# Mutating a nanobody against the co-chaperone HscB

How does a protein grip a surface where charged and nonpolar side chains lie side by side? Covering the nonpolar groups is favorable, but it can also strip water from nearby charges, which then need new partners. A mostly helical site on the co-chaperone protein HscB homolog from Betaproteobacteria poses this problem to a nanobody (VHH). Every structure and outcome described here is a prediction, and none rests on a binding measurement.

Target sequence: MEFFDIYEIEPSFSISESELKNKYLVLQKKYHPDRFAHSNIEQQKAALINSSLINDAYQVLKDDIKRAKYLLECNEIEITNHTNPEFLIKQMEYEEKIEDHRHDKSELISIQKELQEELEQYKVNLETDFNKKDFERASKQINEFIFIDKLHLKIKEKINQLD

Starting nanobody: QVQLVESGGALVQPGGSLRLSCAASGFTRGYNLMRWYRQAPGKEREWVAGMNILWDSTSYEDSVKGRFTISRDDARNTVYLQMNSLKPEDTAVYYCNVRRRRDYWGQGTQVTVSS

Predicted starting complex, target first:
Amino acid sequence: MEFFDIYEIEPSFSISESELKNKYLVLQKKYHPDRFAHSNIEQQKAALINSSLINDAYQVLKDDIKRAKYLLECNEIEITNHTNPEFLIKQMEYEEKIEDHRHDKSELISIQKELQEELEQYKVNLETDFNKKDFERASKQINEFIFIDKLHLKIKEKINQLD
Amino acid sequence: QVQLVESGGALVQPGGSLRLSCAASGFTRGYNLMRWYRQAPGKEREWVAGMNILWDSTSYEDSVKGRFTISRDDARNTVYLQMNSLKPEDTAVYYCNVRRRRDYWGQGTQVTVSS
């Protein structure tokens, strides 16, 4: 898998974020276009290409959702918009709960904590699914994870607006 | 489009040497990892050697260490495999590979080590 190979990291959902960041900084130092400002045009173009590869791979691998999607893509799994009826109910309940309490900071913080716990559970489930190579189950878990992550971001913004 | 072309395969006596070439074209964004694989009759394709361009590093399968050397000509976008002290068990079709979002393979070049 190209992006993992760029960083010499074993393909996995769970990776060392500190290892990835350290390797990113080493490669960025080596290939940053500013270091080639007085080089010839071919060397400047190569530096841009290499810096772009390093950055693209980093942006995908540093993010849990993007890294999981990348792993599925590399295993030729299409992420379908398959809907779990129980999750749709849960989705509607969260959206209603957040809207009903949109002016109640204490309750929004309580909901935010529930969402954080949900996100951690999805990470555990995804780690298990990828380790067992259950890519169909991982694909379904990712759709739910994405939604809960969006809710978590939404409620964080609403809490900040009340400050 | 993307194309990998191996060359340099031949019949050679045990103890002999060969240099394989892999010419890469059509990689508009470049590539980072070039690898050599080989496949003997009735066996699975196995990794032989690799070069990571961004890290300036090389790696080798244990049975070829010290005998095979991977190198690159940046100007020609070509990777070489220098094979020395060849043994009959090195007889195989040799493939170059570039890994991007997926694997790209050449057509292969036959290496035969026989007296």
């Amino acid at each position: 898998m190209e992006f993992f190979d760029i960083y010499e990291i074993e393909p996995s959902f769970s990776i060392s974020e500190s290892e990835l960041k350290n390797k990113y900084l080493v490669l960025q130092k080596k290939y940053h276009p500013d270091r080639f400002a007085h080089s010839n045009i071919e060397q400047q173009k190569a530096a841009l290409i290499n810096s772009s590869l390093i950055n693209d791979a980093y942006q995908v691998l540093k993010d849990d959702i993007k890294r999981a999607k990348y792993l599925l893509e590399c295993n030729e799994i299409e992420i379908t918009n398959h809907t779990n009826p129980e999750f749709l109910i849960k989705q509607m309940e969260y959206e209603e709960k957040i809207e009903d309490h949109r002016h109640d900071k204490s309750e929004l913080i309580s909901i935010q904590k529930e969402l954080q716990e949900e996100l951690e559970q999805y990470k555990v489930n995804l780690e298990t699914d990828f380790n067992k190579k259950d890519f169909e189950r991982a694909s379904k878990q990712i759709n739910e994870f994405i939604f809960i992550d969006k809710l978590h971001l939404k409620i964080k913004e609403k809490i900040n607006q009340l400050d | 489009q993307v194309q990998l072309v191996e060359s340099g395969g031949a019949l050679v006596q045990p103890g002999g040497s060969l240099r394989l070439s892999c010419a890469a074209s059509g990689f508009t964004r470049g590539y980072n990892l070039m690898r050599w694989y080989r496949q003997a009759p009735g066996k699975e394709r196995e990794w032989v050697a690799g070069m990571n361009i961004l890290w300036d590093s090389t790696s080798y399968e244990d049975s070829v260490k010290g005998r095979f050397t991977i190198s690159r000509d940046d100007a020609r976008n070509t990777v070489y495999l220098q094979m020395n002290s060849l043994k009959p068990e090195d007889t195989a079709v040799y493939y170059c590979n570039v890994r991007r979002r997926r694997d790209y393979w050449g057509q292969g070049t036959q290496v035969t080590v026989s007296s």

Residues are numbered sequentially along each chain, without an antibody numbering scheme.

At the start, CDR1 places N32 and L33 against target I6 and D5, and its R29 forms a salt bridge with target D56. CDR2 rests L54 and W55 on the target's helices, while its N52 and S57 hydrogen-bond to target E8 and its own D56 pairs with target K30. In CDR3, R99, R100 and R101 pair with target D5, E2 and E73, respectively. All mutations are in the nanobody, and each variant is built from, and compared with, the best design so far.

## Variant 1: N32A and R100L

With N32A in CDR1 and R100L in CDR3, predicted affinity rises sharply. Alanine keeps the contact that asparagine makes with target I6, while leucine gives up a salt bridge to target E2 and only grazes that residue. Removing a polar amide from beside an isoleucine may help, but the pair cannot tell us which mutation is responsible. Both are carried forward.

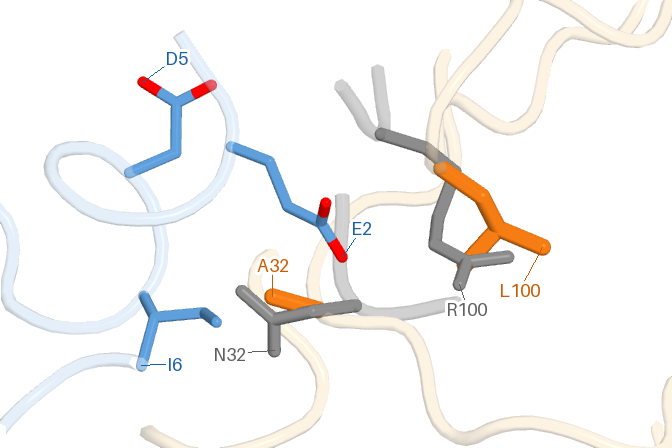
N32A and R100L are shown with old side chains in gray, new ones in orange, and target E2, D5 and I6 in blue. Here and below, any dashes link polar atoms that lie close in one sampled model; some don't hold up in repeat predictions, and the text doesn't count them.

## Variant 2: N52R and I53V

The CDR2 mutations N52R and I53V make predicted affinity fall steeply. Arginine keeps the hydrogen bond to the target D5 backbone and forms a salt bridge with target E8, but binder S57 loses its bond to E8. Valine also lacks the backbone hydrogen bond that binder I53 makes to target Y31. The new charge pair may be a poor trade for these well-placed bonds, and neither mutation is kept.

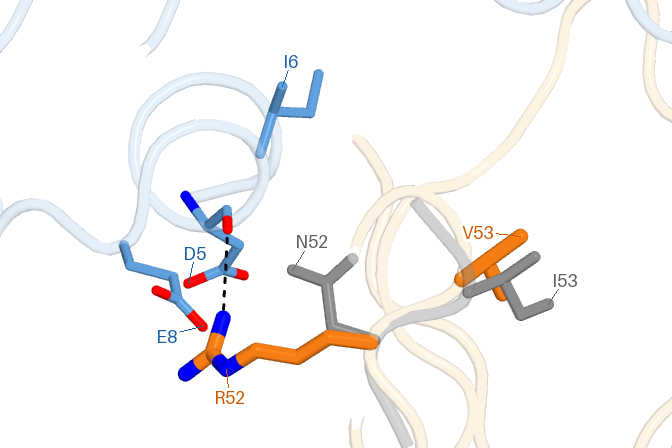
N52R and I53V appear with target D5, I6 and E8.

## Variant 3: G30Q and L33N

When CDR1 takes G30Q and L33N, predicted affinity falls. Position 30 has only marginal contact before and after. Asparagine replaces leucine's packing against target D5 with a hydrogen bond to its backbone. Some contacts form elsewhere, with target M1 and E8, but binder A32 leaves target I6 and binder I53 loses its bond to target Y31. The nanobody seems to settle less favorably, and the pair is dropped.

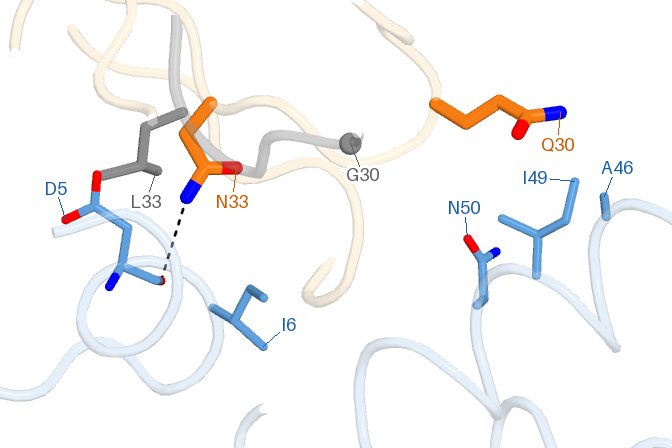
G30Q and L33N are drawn near target D5, I6, I49 and N50, with the old binder laid onto the new pose.

## Variant 4: I53R

I53R, alone in CDR2, brings a rise in predicted affinity. The backbone hydrogen bond to target Y31 is unchanged, and in CDR3, R99 regains its starting contacts with target M1 and D5. Arginine may suit a partly exposed position better than isoleucine, though its own contacts do not explain the gain. This becomes the best design so far.

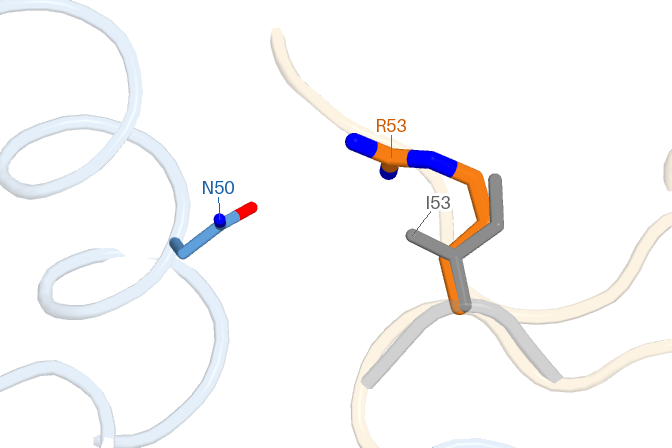
I53R is shown beside target N50.

## Variant 5: L33R

After L33R in CDR1, predicted affinity falls sharply. Like leucine, arginine lies against target D5, and it adds a salt bridge, so the contacts alone suggest an improvement. One possible reason for the loss is that dehydrating a large charged group costs more than the bridge returns. Leucine stays.

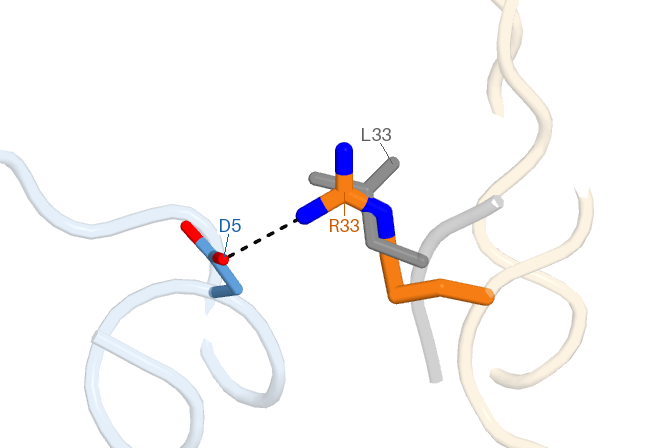
L33R is shown next to target D5.

## Variant 6: L33R and R53H

Combining L33R with R53H in CDR2 produces a large fall in predicted affinity. Histidine preserves the backbone bond to target Y31. Binder R33 still touches target D5, but here binder R35 gains the salt bridge. Since L33R is already very costly alone, we cannot judge histidine separately. Both are discarded.

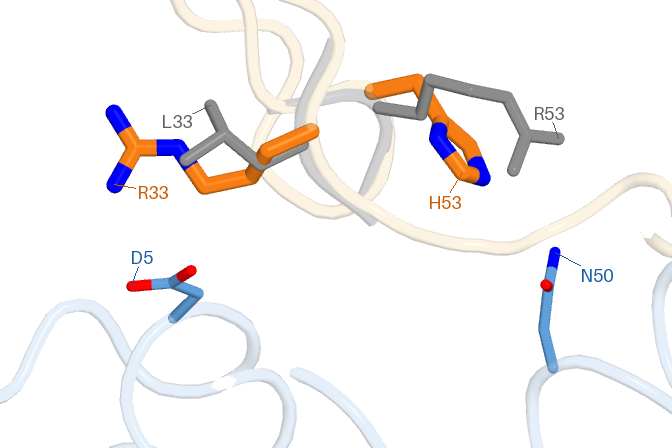
L33R and R53H appear with target D5 and N50.

## Variant 7: R53Y and R101Y

R53Y and R101Y put tyrosines in CDR2 and CDR3, and predicted affinity falls steeply. Y53 keeps the backbone bond and adds packing against target Y31, while Y101 trades the salt bridge to target E73 for contact with target F3 and Y70. Among several shifts elsewhere, binder A32 leaves target I6, and binder R29 loses its current partner, target E2. The added aromatic contact apparently fails to cover the losses, so both arginines remain.

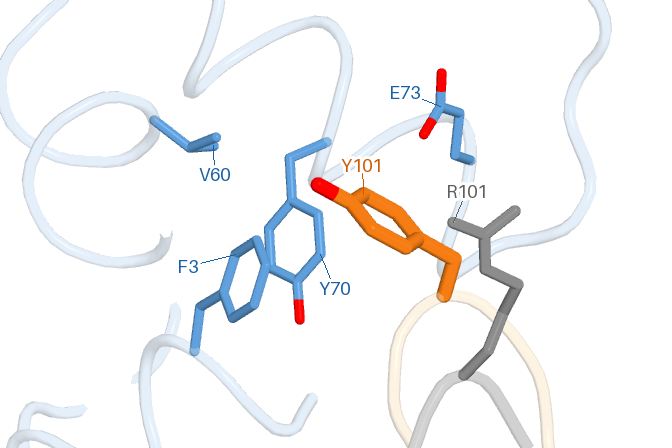
R101Y is drawn among target F3, V60, Y70 and E73.

## Variant 8: R29N and Y31I

With R29N and Y31I in CDR1, predicted affinity falls a long way. Asparagine cannot reproduce the salt bridge to target E2 and merely brushes target A46 and N50. Binder position 31 goes from faint contact with target L53 to no stable contact. Binder A32 and R99 also lose their partners, suggesting a disturbance beyond the mutated sites. The pair is set aside.

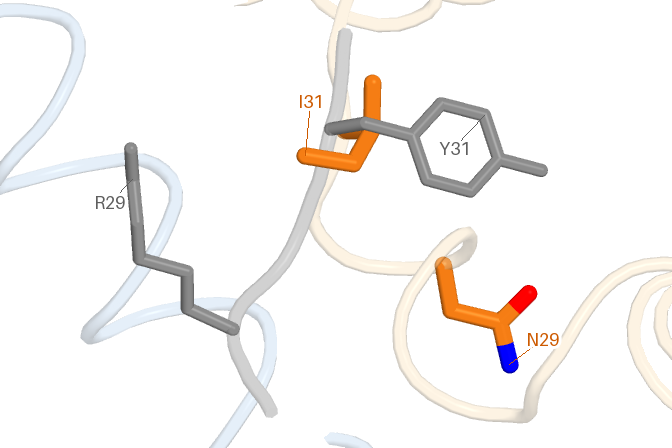
R29N and Y31I are shown with the old binder laid onto the new pose and no target residue close enough to draw.

## Variant 9: R99Q and L100R

The CDR3 pair R99Q and L100R makes predicted affinity rise. Glutamine surrenders the salt bridge to target D5 and only skims target M1 and E2. Binder R35 takes over D5, while the restored R100 replaces binder R29 as the partner of E2. Binder L33 now also reaches E2, and N52 bonds to the target I6 backbone, although binder L54 loses touch with I6. The acids may simply be finding better-placed partners. Both mutations enter the best design so far.

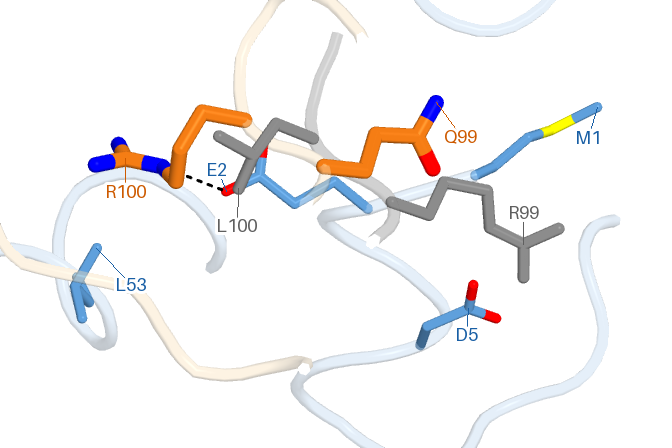
R99Q and L100R appear with target M1, E2, D5 and L53.

## Variant 10: N52Y and W55K

When CDR2 receives N52Y and W55K, predicted affinity falls sharply. The variant cannot be placed reliably on the target, so its new contacts are unknown. Beforehand, N52 bonds to target E8 and the backbone of D5 and I6, while W55 bonds to the I6 backbone and covers target E8, K23, V26 and L27. A bulky tyrosine and a flexible, charged lysine are plausibly poor substitutes, though either could dominate the loss. Neither is adopted.

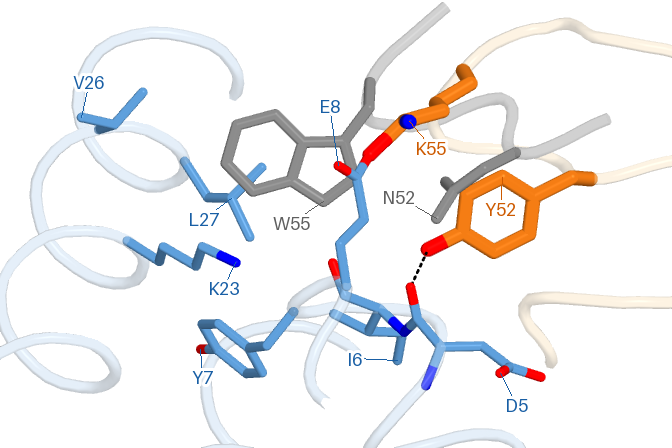
N52Y and W55K are drawn with target D5, I6, E8, K23, V26 and L27.

## Variant 11: R101Y

R101Y on its own leaves predicted affinity about the same. In the best design so far, this CDR3 arginine only grazes target E2 and E73, so there seems little to lose. Tyrosine meets target F3 and makes a backbone hydrogen bond to E2, without a clear benefit. This casts suspicion on R53Y in variant 7, although the surrounding design differs. R101 is retained.

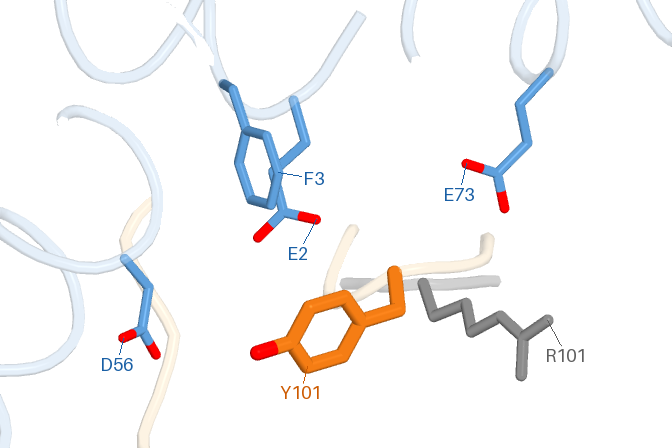
R101Y is shown near target E2, F3, D56 and E73.

## Variant 12: A32F and L33I

A32F and L33I in CDR1 lead to a steep fall in predicted affinity. Phenylalanine extends beyond target I6 to target N50 and L53, while isoleucine keeps target D5 but loses E2. Binder N52 also loses its bond to the I6 backbone. Extra bulk or altered branching may push the neighboring CDR2 out of position. The mutations are not kept.

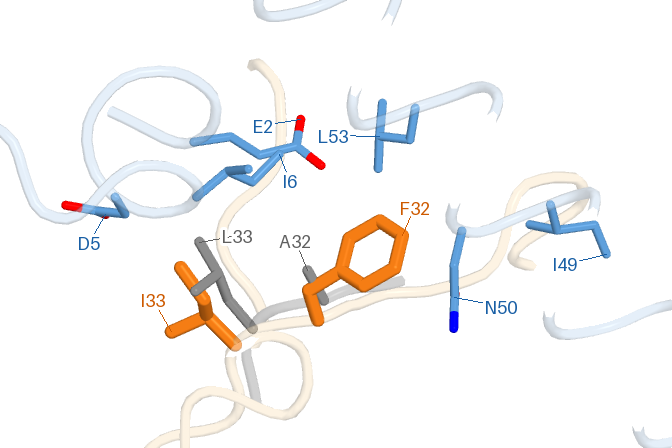
A32F and L33I appear with target E2, D5, I6, N50 and L53.

## Variant 13: R29Y

With R29Y in CDR1, predicted affinity falls. Arginine, now paired with target D56, gives way to a neutral ring that only brushes target I49, and binder A32 slips off target I6. This single mutation suggests that a positive charge here helps hold CDR1 in place. Arginine stays.

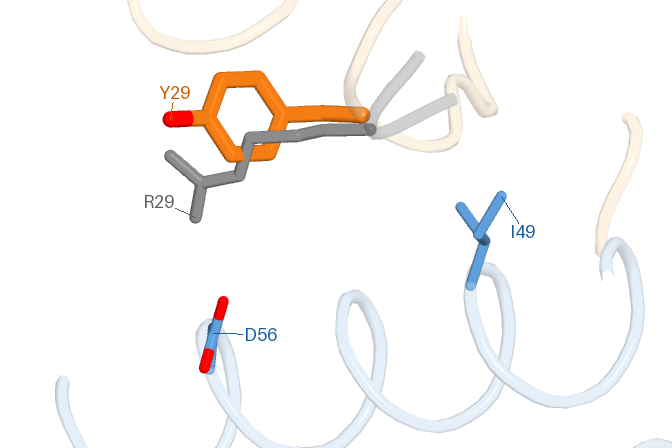
R29Y is drawn with target I49 and D56.

## Variant 14: A32V and L33F

Introducing A32V and L33F into CDR1 makes predicted affinity fall heavily. Valine still meets target I6, but phenylalanine finds no lasting contact to replace leucine's with target E2 and D5. As in variant 12, binder N52 loses its bond to the I6 backbone, which points to tight limits on shape here. The pair is dropped.

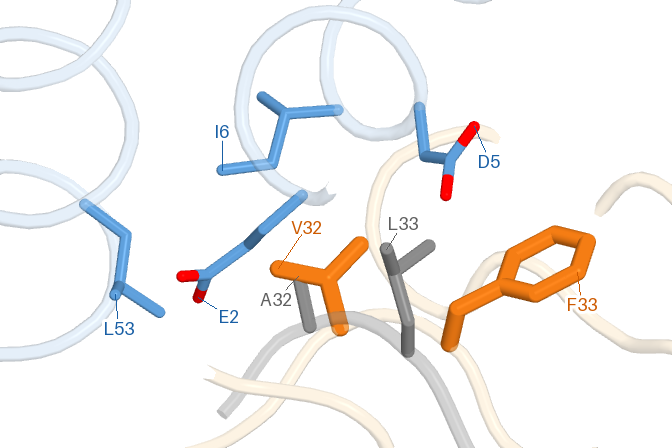
A32V and L33F are shown with target E2, D5, I6 and L53.

## Variant 15: Q99R and R101D

After Q99R and R101D in CDR3, predicted affinity falls. R99 recovers target M1 and the salt bridge to D5, but binder R35 loses that acid, and A32 and L33 lose target I6 and E2. D101 brings a negative charge close to E2. Competition between arginines and repulsion between acids are both plausible causes. Neither mutation is carried forward.

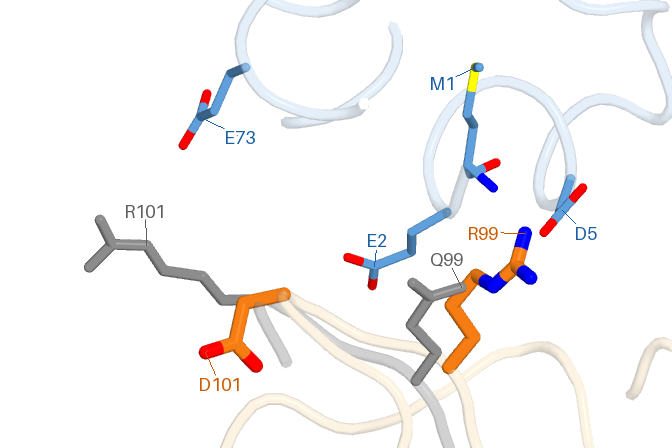
Q99R and R101D appear near target M1, E2, D5 and E73.

## Variant 16: L54I and R100L

L54I in CDR2 and R100L in CDR3 give a large fall in predicted affinity. The new isoleucine reaches target L27 but loses leucine's packing against target Y31 and its backbone bond to target K30. L100 touches target E2 without a salt bridge. Because R100L is also part of the gain in variant 1, L54I is a reasonable suspect, but it is never tested alone. Both are discarded.

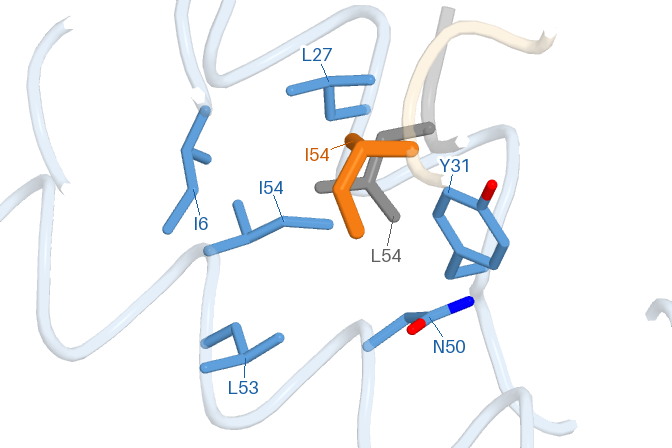
L54I is drawn among target I6, L27, Y31, N50, L53 and I54.

## The final design: N32A, I53R and R99Q

Variant 9 is the best overall, with predicted affinity far above the start and a confidently modelled interface. It carries N32A, I53R and R99Q, with position 100 back to arginine.

Final nanobody: QVQLVESGGALVQPGGSLRLSCAASGFTRGYALMRWYRQAPGKEREWVAGMNRLWDSTSYEDSVKGRFTISRDDARNTVYLQMNSLKPEDTAVYYCNVQRRRDYWGQGTQVTVSS

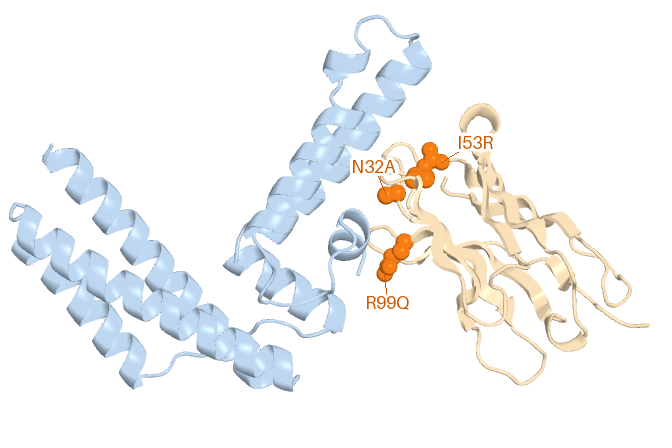
The final complex shows the target in pale blue, the binder in pale orange and side chains that differ from the start as orange spheres.

## What this target wants from a binder

The predictions favor a CDR2 that combines nonpolar packing with precise hydrogen bonds. Binder L54 lies against target Y31, N50 and I54, and W55 spans target K23, V26 and L27. The small polar N52 and S57 serve target E8, and binder D56 meets target K30. At binder position 53, arginine is preferred to isoleucine.

In CDR1, the favored arrangement is a small A32 against target I6, with L33 across target E2 and D5. Binder R29, R35 and R100 pair with target D56, D5 and E2, respectively, while position 99 can be neutral.

The predictions argue against arginine at binder position 33 and against removing the charge at 29. With less certainty, since these mutations come in pairs, they also disfavor bulk at 32 or 52, replacing L54 or W55, and an acid at 101. Above all, they favor preserving the CDR2 hydrogen bonds over adding a salt bridge or ring wherever one can reach.